# Substitutions in a minibinder against a DUF2383 domain-containing protein

The target was a DUF2383 domain-containing protein: MRNYQEINVLKETRKNAAMAINAIDVLMGKIYNQEFAYELTSQRNRFQDFERKAEAGLWEHGLTPRESGLEKAMLWGAIQANTMLNISTPHVADMMIQGNTRGIAELLKVKHNNKNTGSFANELAEELMDFEEANIERLKRFL

The starting binder was: LAGLTPHQLFRAFWRIMDAMDPGSADSEANLSPEDRELDAQLERASKRGPDAWLAVIREFRRKH

Backbone model:
């Protein structure tokens, strides 16, 4: 029998990282500040590592991650609407900060409701939240 | 769309994604009072800036 609580945490961890990658990919074309672009590229590489590790954990449970074209399109639309009149560095940094905050909040709720996990899933989720907190701190200088 | 902050947009977007995933079928109706209070605290803090948001997050992490 598979540990469904652990699966739920791994799924949320993967979703969090994948959403961050997609947001960065959409916003990168709107970045004119070189330091900011380097910061987001670094963050993207780290989110990619988190996504890969969460996917590996899911594969060990016999699950293949599903990609959702609708999810990507909706994120793209939300970002376009929010940047329609304002693509300044402070605005994009603010969007990234709030995205990281939302990602932490959603992962916390999933962890709170799914406490029976092994060390791998728990530590990966905690590391991702630590990384997202650090992202928020580092992004403040671009506000 | 024009009346929504990035916080409100990301929260709504996340909820729609959860509704589309039948494997994680937990709805907002199944959230604990503490989980609902986390969202409420973030909403109240959304205009005060990232230090306020981090404070809400870190307090929840310490308690849980």
């Amino acid at each position: 029998m598979r540990n469904y609580q652990e699966i739920n945490v791994l799924k949320e961890t993967r979703k969090n990282a994948a959403m961050a990658i997609n947001a960065i990919d959409v916003l990168m074309g709107k970045i004119y500040n070189q330091e900011f672009a380097y910061e987001l590229t670094s963050q993207r590489n780290r989110f990619q590592d988190f996504e890969r590790k969460a996917e590996a954990g899911l594969w060990e449970h016999g699950l293949t991650p599903r990609e959702s074209g609708l999810e990507k399109a909706m994120l793209w639309g939300a970002i376009q609407a929010n940047t329609m009149l304002n693509i300044s560095t402070p605005h994009v940094a603010d969007m990234m900060i709030q995205g990281n905050t939302r990602g932490i909040a959603e992962l916390l709720k999933v962890k709170h409701n799914n406490k029976n996990t092994g060390s791998f899933a728990n530590e990966l989720a905690e590391e991702l939240m630590d990384f997202e907190e650090a992202n928020i701190e580092r992004l403040k200088r671009f506000l | 769309l024009a009346g929504l902050t990035p916080h409100q947009l990301f929260r709504a977007f996340w909820r729609i994604m959860d509704a589309m995933d039948p494997g994680s079928a937990d709805s907002e109706a199944n959230l604990s009072p503490e989980d609902r209070e986390l969202d409420a605290q973030l909403e109240r803090a959304s205009k005060r800036g990232p230090d306020a948001w981090l404070a809400v997050i870190r307090e929840f992490r310490r308690k849980h």

All structures and binding outcomes here were computed, and nothing was measured.

## Round 1: P50I+R61K

P50I+R61K, both in binder helix 4, was heavily disfavored by the calculation. Pro50 had rested against target Lys140 and Leu143, while Arg61 had lain along target Leu108 and Met129 and formed salt bridges with Glu126, Asp130 and Glu133. Lysine keeps the charge but may bridge several carboxylates less well than arginine's broad guanidinium group. The variant could not be placed reliably, however, and neither substitution could be blamed alone.

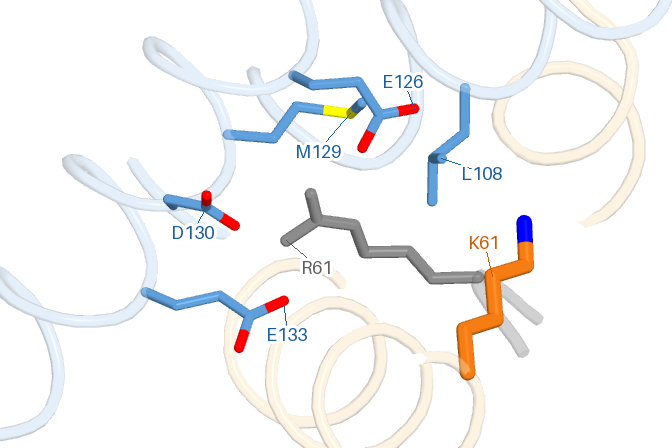
R61K laid onto the earlier pose by target Glu126, Asp130 and Glu133, with the old side chain gray, the new one orange and target residues blue. Each close-up shows one of several predicted models, with close polar atoms joined by dashes; the discussion ignores those that don't recur across predictions.

## Round 2: W14Y+H64N

W14Y+H64N left predicted affinity about where it was and was not kept. In helix 1, Tyr14 preserved most of the tryptophan's packing, against target Met19, Arg102, Gly103 and Glu106, but lost the Asn16 contact and the hydrogen bond to Glu12. At the binder's C-terminus, Asn64 let go of target His112. A smaller aromatic ring apparently sufficed at position 14.

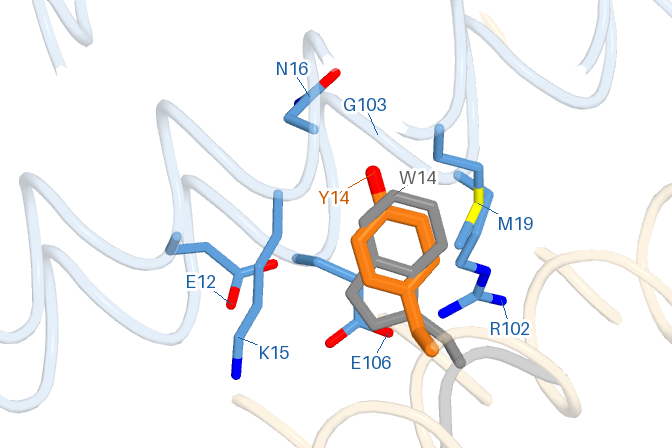
W14Y among target Glu12, Asn16, Met19 and Arg102.

## Round 3: L1N+D51N

The calculation was indifferent to L1N+D51N, so the start remained the best design so far. The N-terminal Asn1 only grazed target Ala81, where leucine had packed. In helix 4, Asn51 replaced a salt bridge to target Lys140 with a hydrogen bond and removed a negative charge near Glu137, changes that may have offset each other.

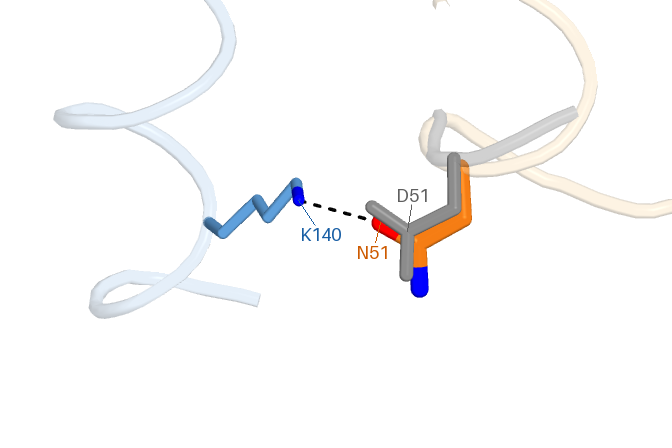
D51N beside target Lys140.

## Round 4: D18E

D18E, in helix 1, was expected neither to enhance nor to reduce affinity, and was set aside. The longer side chain gave up the salt bridge to target Lys15 and escaped the like charge of Glu12, though it stayed near Glu106. Losing an attraction and a repulsion together plausibly came out even.

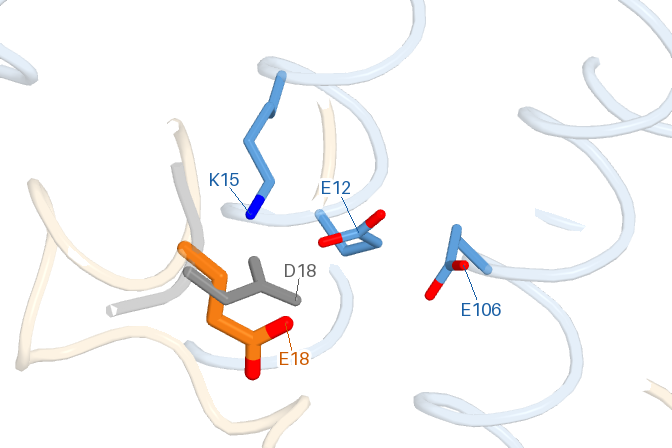
D18E with target Glu12, Lys15 and Glu106.

## Round 5: D51W

The D51W variant was expected to be a weaker binder. Trp51 leaned on target Lys140 without the aspartate's salt bridge, and contacts gained elsewhere did not compensate. Since asparagine had been tolerated here, the position seemed to need a polar partner for that lysine more than a charge as such.

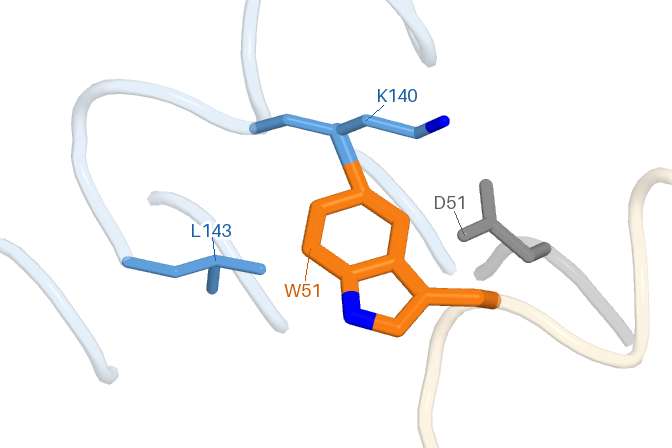
D51W near target Lys140 and Leu143.

## Round 6: H7T

H7T made no appreciable difference to predicted binding and was not carried forward. Thr7, early in helix 1, retained the backbone hydrogen bond to target Gln98 and added another to the same residue, while binder Leu31 lost contact with target Lys109. An extra hydrogen bond may gain little when it merely replaces one to water.

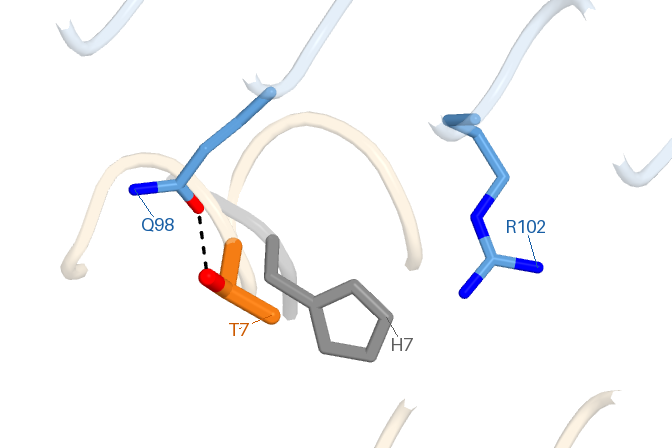
H7T beside target Gln98 and Arg102.

## Round 7: F10L

F10L came out roughly level in the calculation, leaving the start in place. From helix 1, Phe10 had touched target Met19, Met95, Gln98, Gly99 and Arg102, whereas leucine reached only Gln98. Binder Glu34 and Ile57 picked up target His112 and Thr101, respectively, but the contacts did not clearly explain why so much packing could be spared.

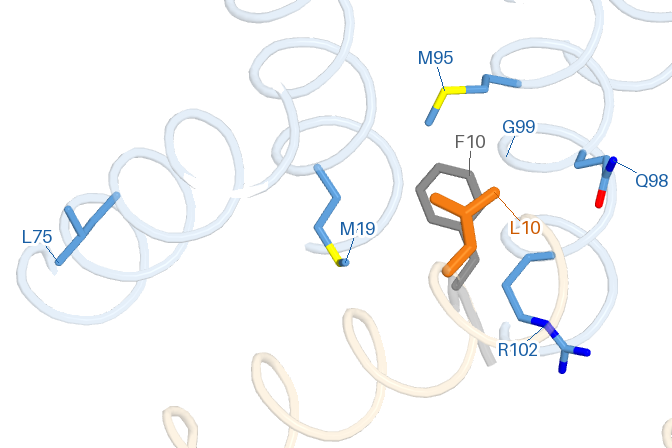
F10L amid target Met19, Met95, Gln98 and Arg102.

## Round 8: L54G

L54G was expected to reduce affinity. Leu54 had packed against target Glu133, Ile136 and Glu137, and glycine held none of them. Binder Arg58, one turn along helix 4, also lost its salt bridges to those two glutamates. Removing the side chain probably left a gap, and glycine's flexibility may have loosened the helix.

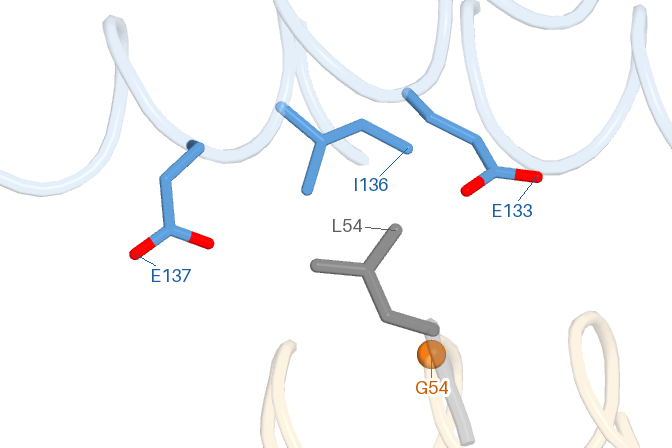
L54G opposite target Glu133, Ile136 and Glu137.

## Round 9: F10W+F13L

F10W+F13L was favored by the calculation and became the best design so far. Trp10 kept most of the phenylalanine's contacts, extended to target Ala23 and Leu75, and hydrogen-bonded to the backbone of Met95, which a phenyl ring cannot do. One turn along helix 1, Leu13 kept target Leu75 and traded Met19, Glu71 and Met74 for Ala78. The smaller residue may have made room for the indole, but neither substitution was tested alone.

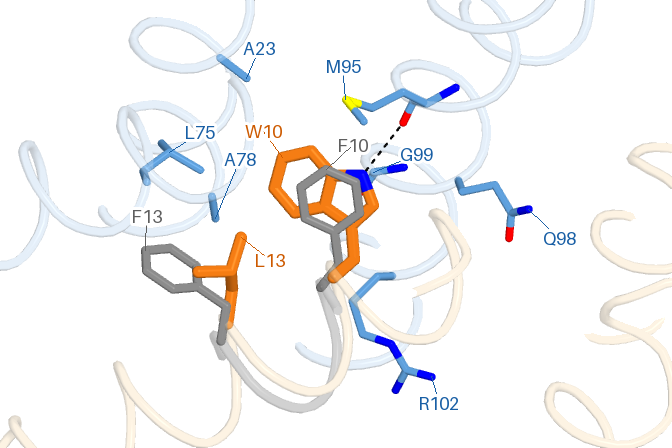
F10W+F13L with target Ala23, Leu75, Ala78 and Met95.

## Round 10: F60M

Adding F60M to that design gave what was expected to be a weaker binder. Phe60, late in helix 4, had sat against target Leu108, which methionine only brushed. A rigid ring may cover this hydrophobic spot better than a flexible chain, although the same contact had vanished without penalty in round 2.

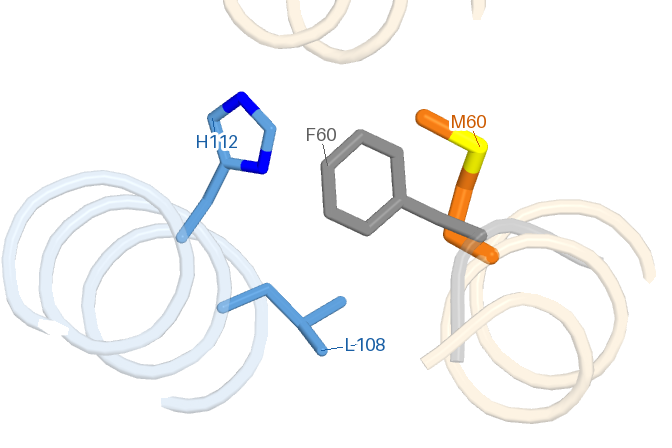
F60M near target Leu108 and His112.

## Round 11: R58D+R61F

R58D+R61F was expected to reduce affinity sharply. Between them, the two helix 4 arginines had paired with target Glu126, Asp130, Glu133 and Glu137. No trustworthy pose emerged for the variant, so its contacts were unknown. Removing two positive charges and presenting a carboxylate to this acidic patch was the likely cause.

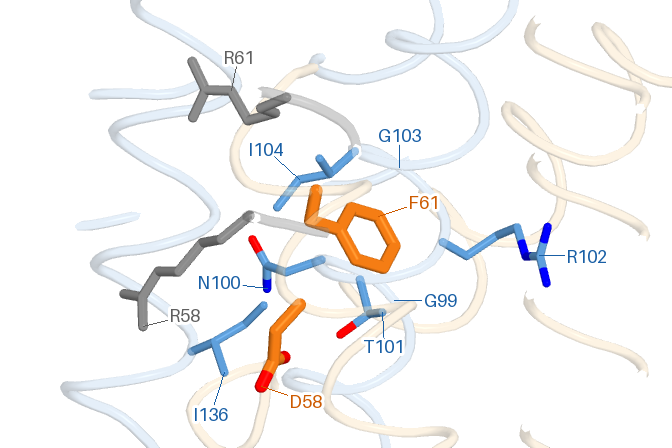
R58D+R61F laid onto the earlier pose, with target Thr101, Arg102, Ile104 and Ile136.

## Round 12: W53Q

With W53Q, the design was expected to be a stronger binder, and the substitution was carried forward alongside F10W+F13L. Trp53, in helix 4, had packed against target Ile97 and Gln98. Glutamine instead hydrogen-bonded to Gln98 and touched Thr101. Binder His7 also gained a hydrogen bond to target Gln98, and binder Leu1 a backbone one to target Asn82, although binder Ile57 lost some packing. A slimmer amide seemed to suit this partly polar surface better than a bulky indole.

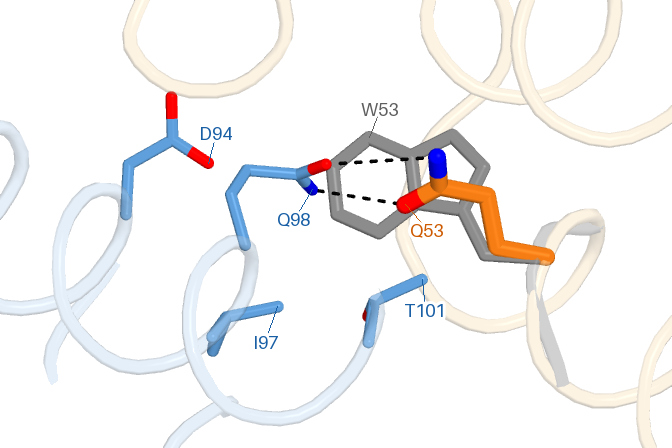
W53Q beside target Ile97, Gln98 and Thr101.

## Round 13: W10K+L38V

The calculation disfavored W10K+L38V. Lys10 retained only target Gly99 and Arg102, losing the indole's hydrophobic contacts and its hydrogen bond. In helix 3, Val38 fell short of target Ala105 and Leu108, which leucine had covered, and just skimmed Lys109. Either loss could have mattered, as could putting a charge into the largely nonpolar site at position 10.

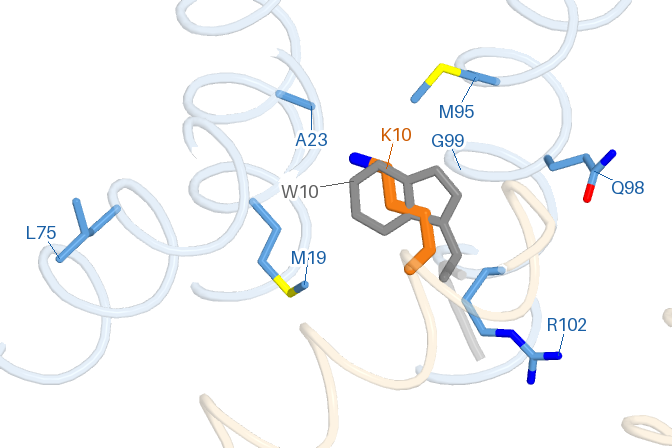
W10K among target Met19, Leu75, Gly99 and Arg102.

## Round 14: A2E

Predicted affinity was essentially unchanged by A2E, which was not adopted. Ala2, in the N-terminal loop, had made only glancing contact with target Ala81 and Asn82, and glutamate found no lasting partner. Binder Leu1 also lost its hold on target Ala78 and Asn82, suggesting that the tip of the chain contributed little.

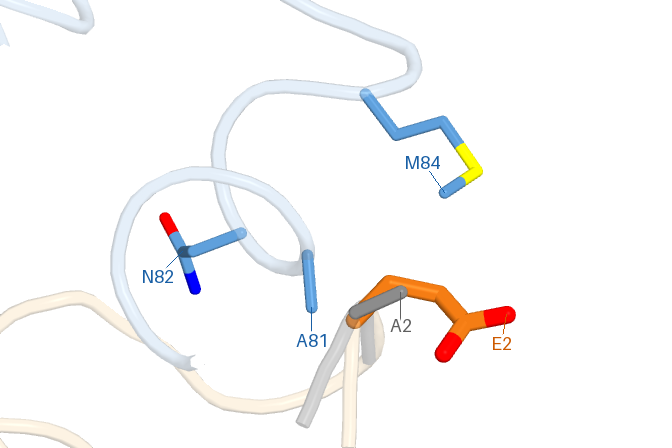
A2E near target Ala81, Asn82 and Met84.

## Round 15: D18W

D18W was expected to reduce affinity and was dropped. Trp18 exchanged the salt bridge to target Lys15 for a backbone hydrogen bond and spread over Lys15, Asn16, Met19, Arg102, Gly103 and Glu106. The binder shifted, and its Leu1 and Leu4 lost their backbone hydrogen bonds to target Asn82. Binder Trp14 had already covered the surface the new ring took up, so the two may have competed for it.

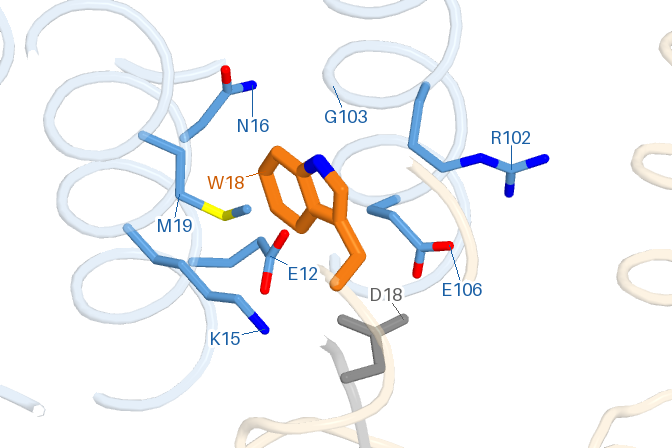
D18W, with the old binder laid onto the new pose, by target Lys15, Met19, Arg102 and Glu106.

## Round 16: L4F+P50I

L4F+P50I was neither favored nor disfavored by the calculation and was not retained. Phe4, in the N-terminal loop, kept the backbone hydrogen bond to target Asn82, while Ile50 moved from target Lys140 and Leu143 to Ile97 and Ile136. This tolerance of isoleucine pointed to R61K as the likelier problem in round 1, though the surrounding sequence differed.

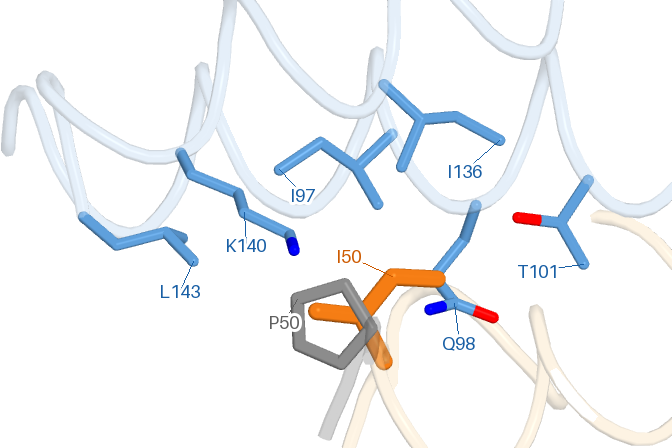
P50I with target Ile97, Ile136, Lys140 and Leu143.

## The final design: F10W+F13L+W53Q

The best design overall carried F10W+F13L+W53Q and was expected to be a much stronger binder than the start: LAGLTPHQLWRALWRIMDAMDPGSADSEANLSPEDRELDAQLERASKRGPDAQLAVIREFRRKH

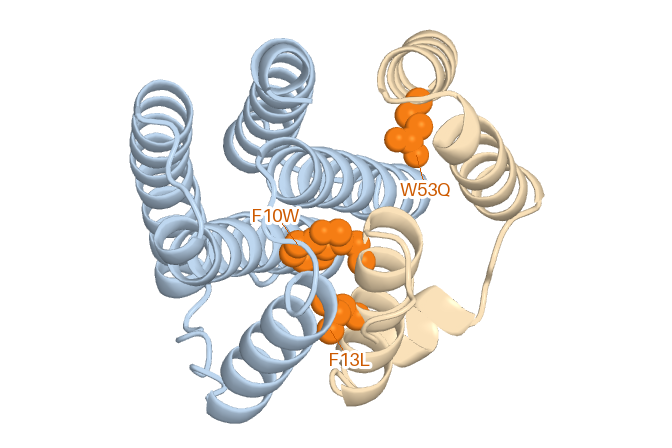
The final complex, with the target pale blue, the binder pale orange and the side chains of F10W+F13L+W53Q as orange spheres.

## What the predictions favored

In binder helix 1, the predictions favored Trp10 paired with the smaller Leu13, the indole reaching target Met19, Ala23, Leu75 and the Met95 backbone. Either tryptophan or tyrosine served at position 14. In helix 4, they favored Arg58 and Arg61 facing the target's acidic patch from Glu126 to Glu137, hydrophobic bulk at Leu54 and Phe60, and glutamine at 53 to bond with target Gln98. Positions 18 and 51 fared best with polar side chains, while the chain ends tolerated change.

The changes to avoid were replacing the arginines, glycine at 54, methionine at 60, lysine at 10 combined with valine at 38, and tryptophan at 18 or 51, where added packing came with lower predicted affinity.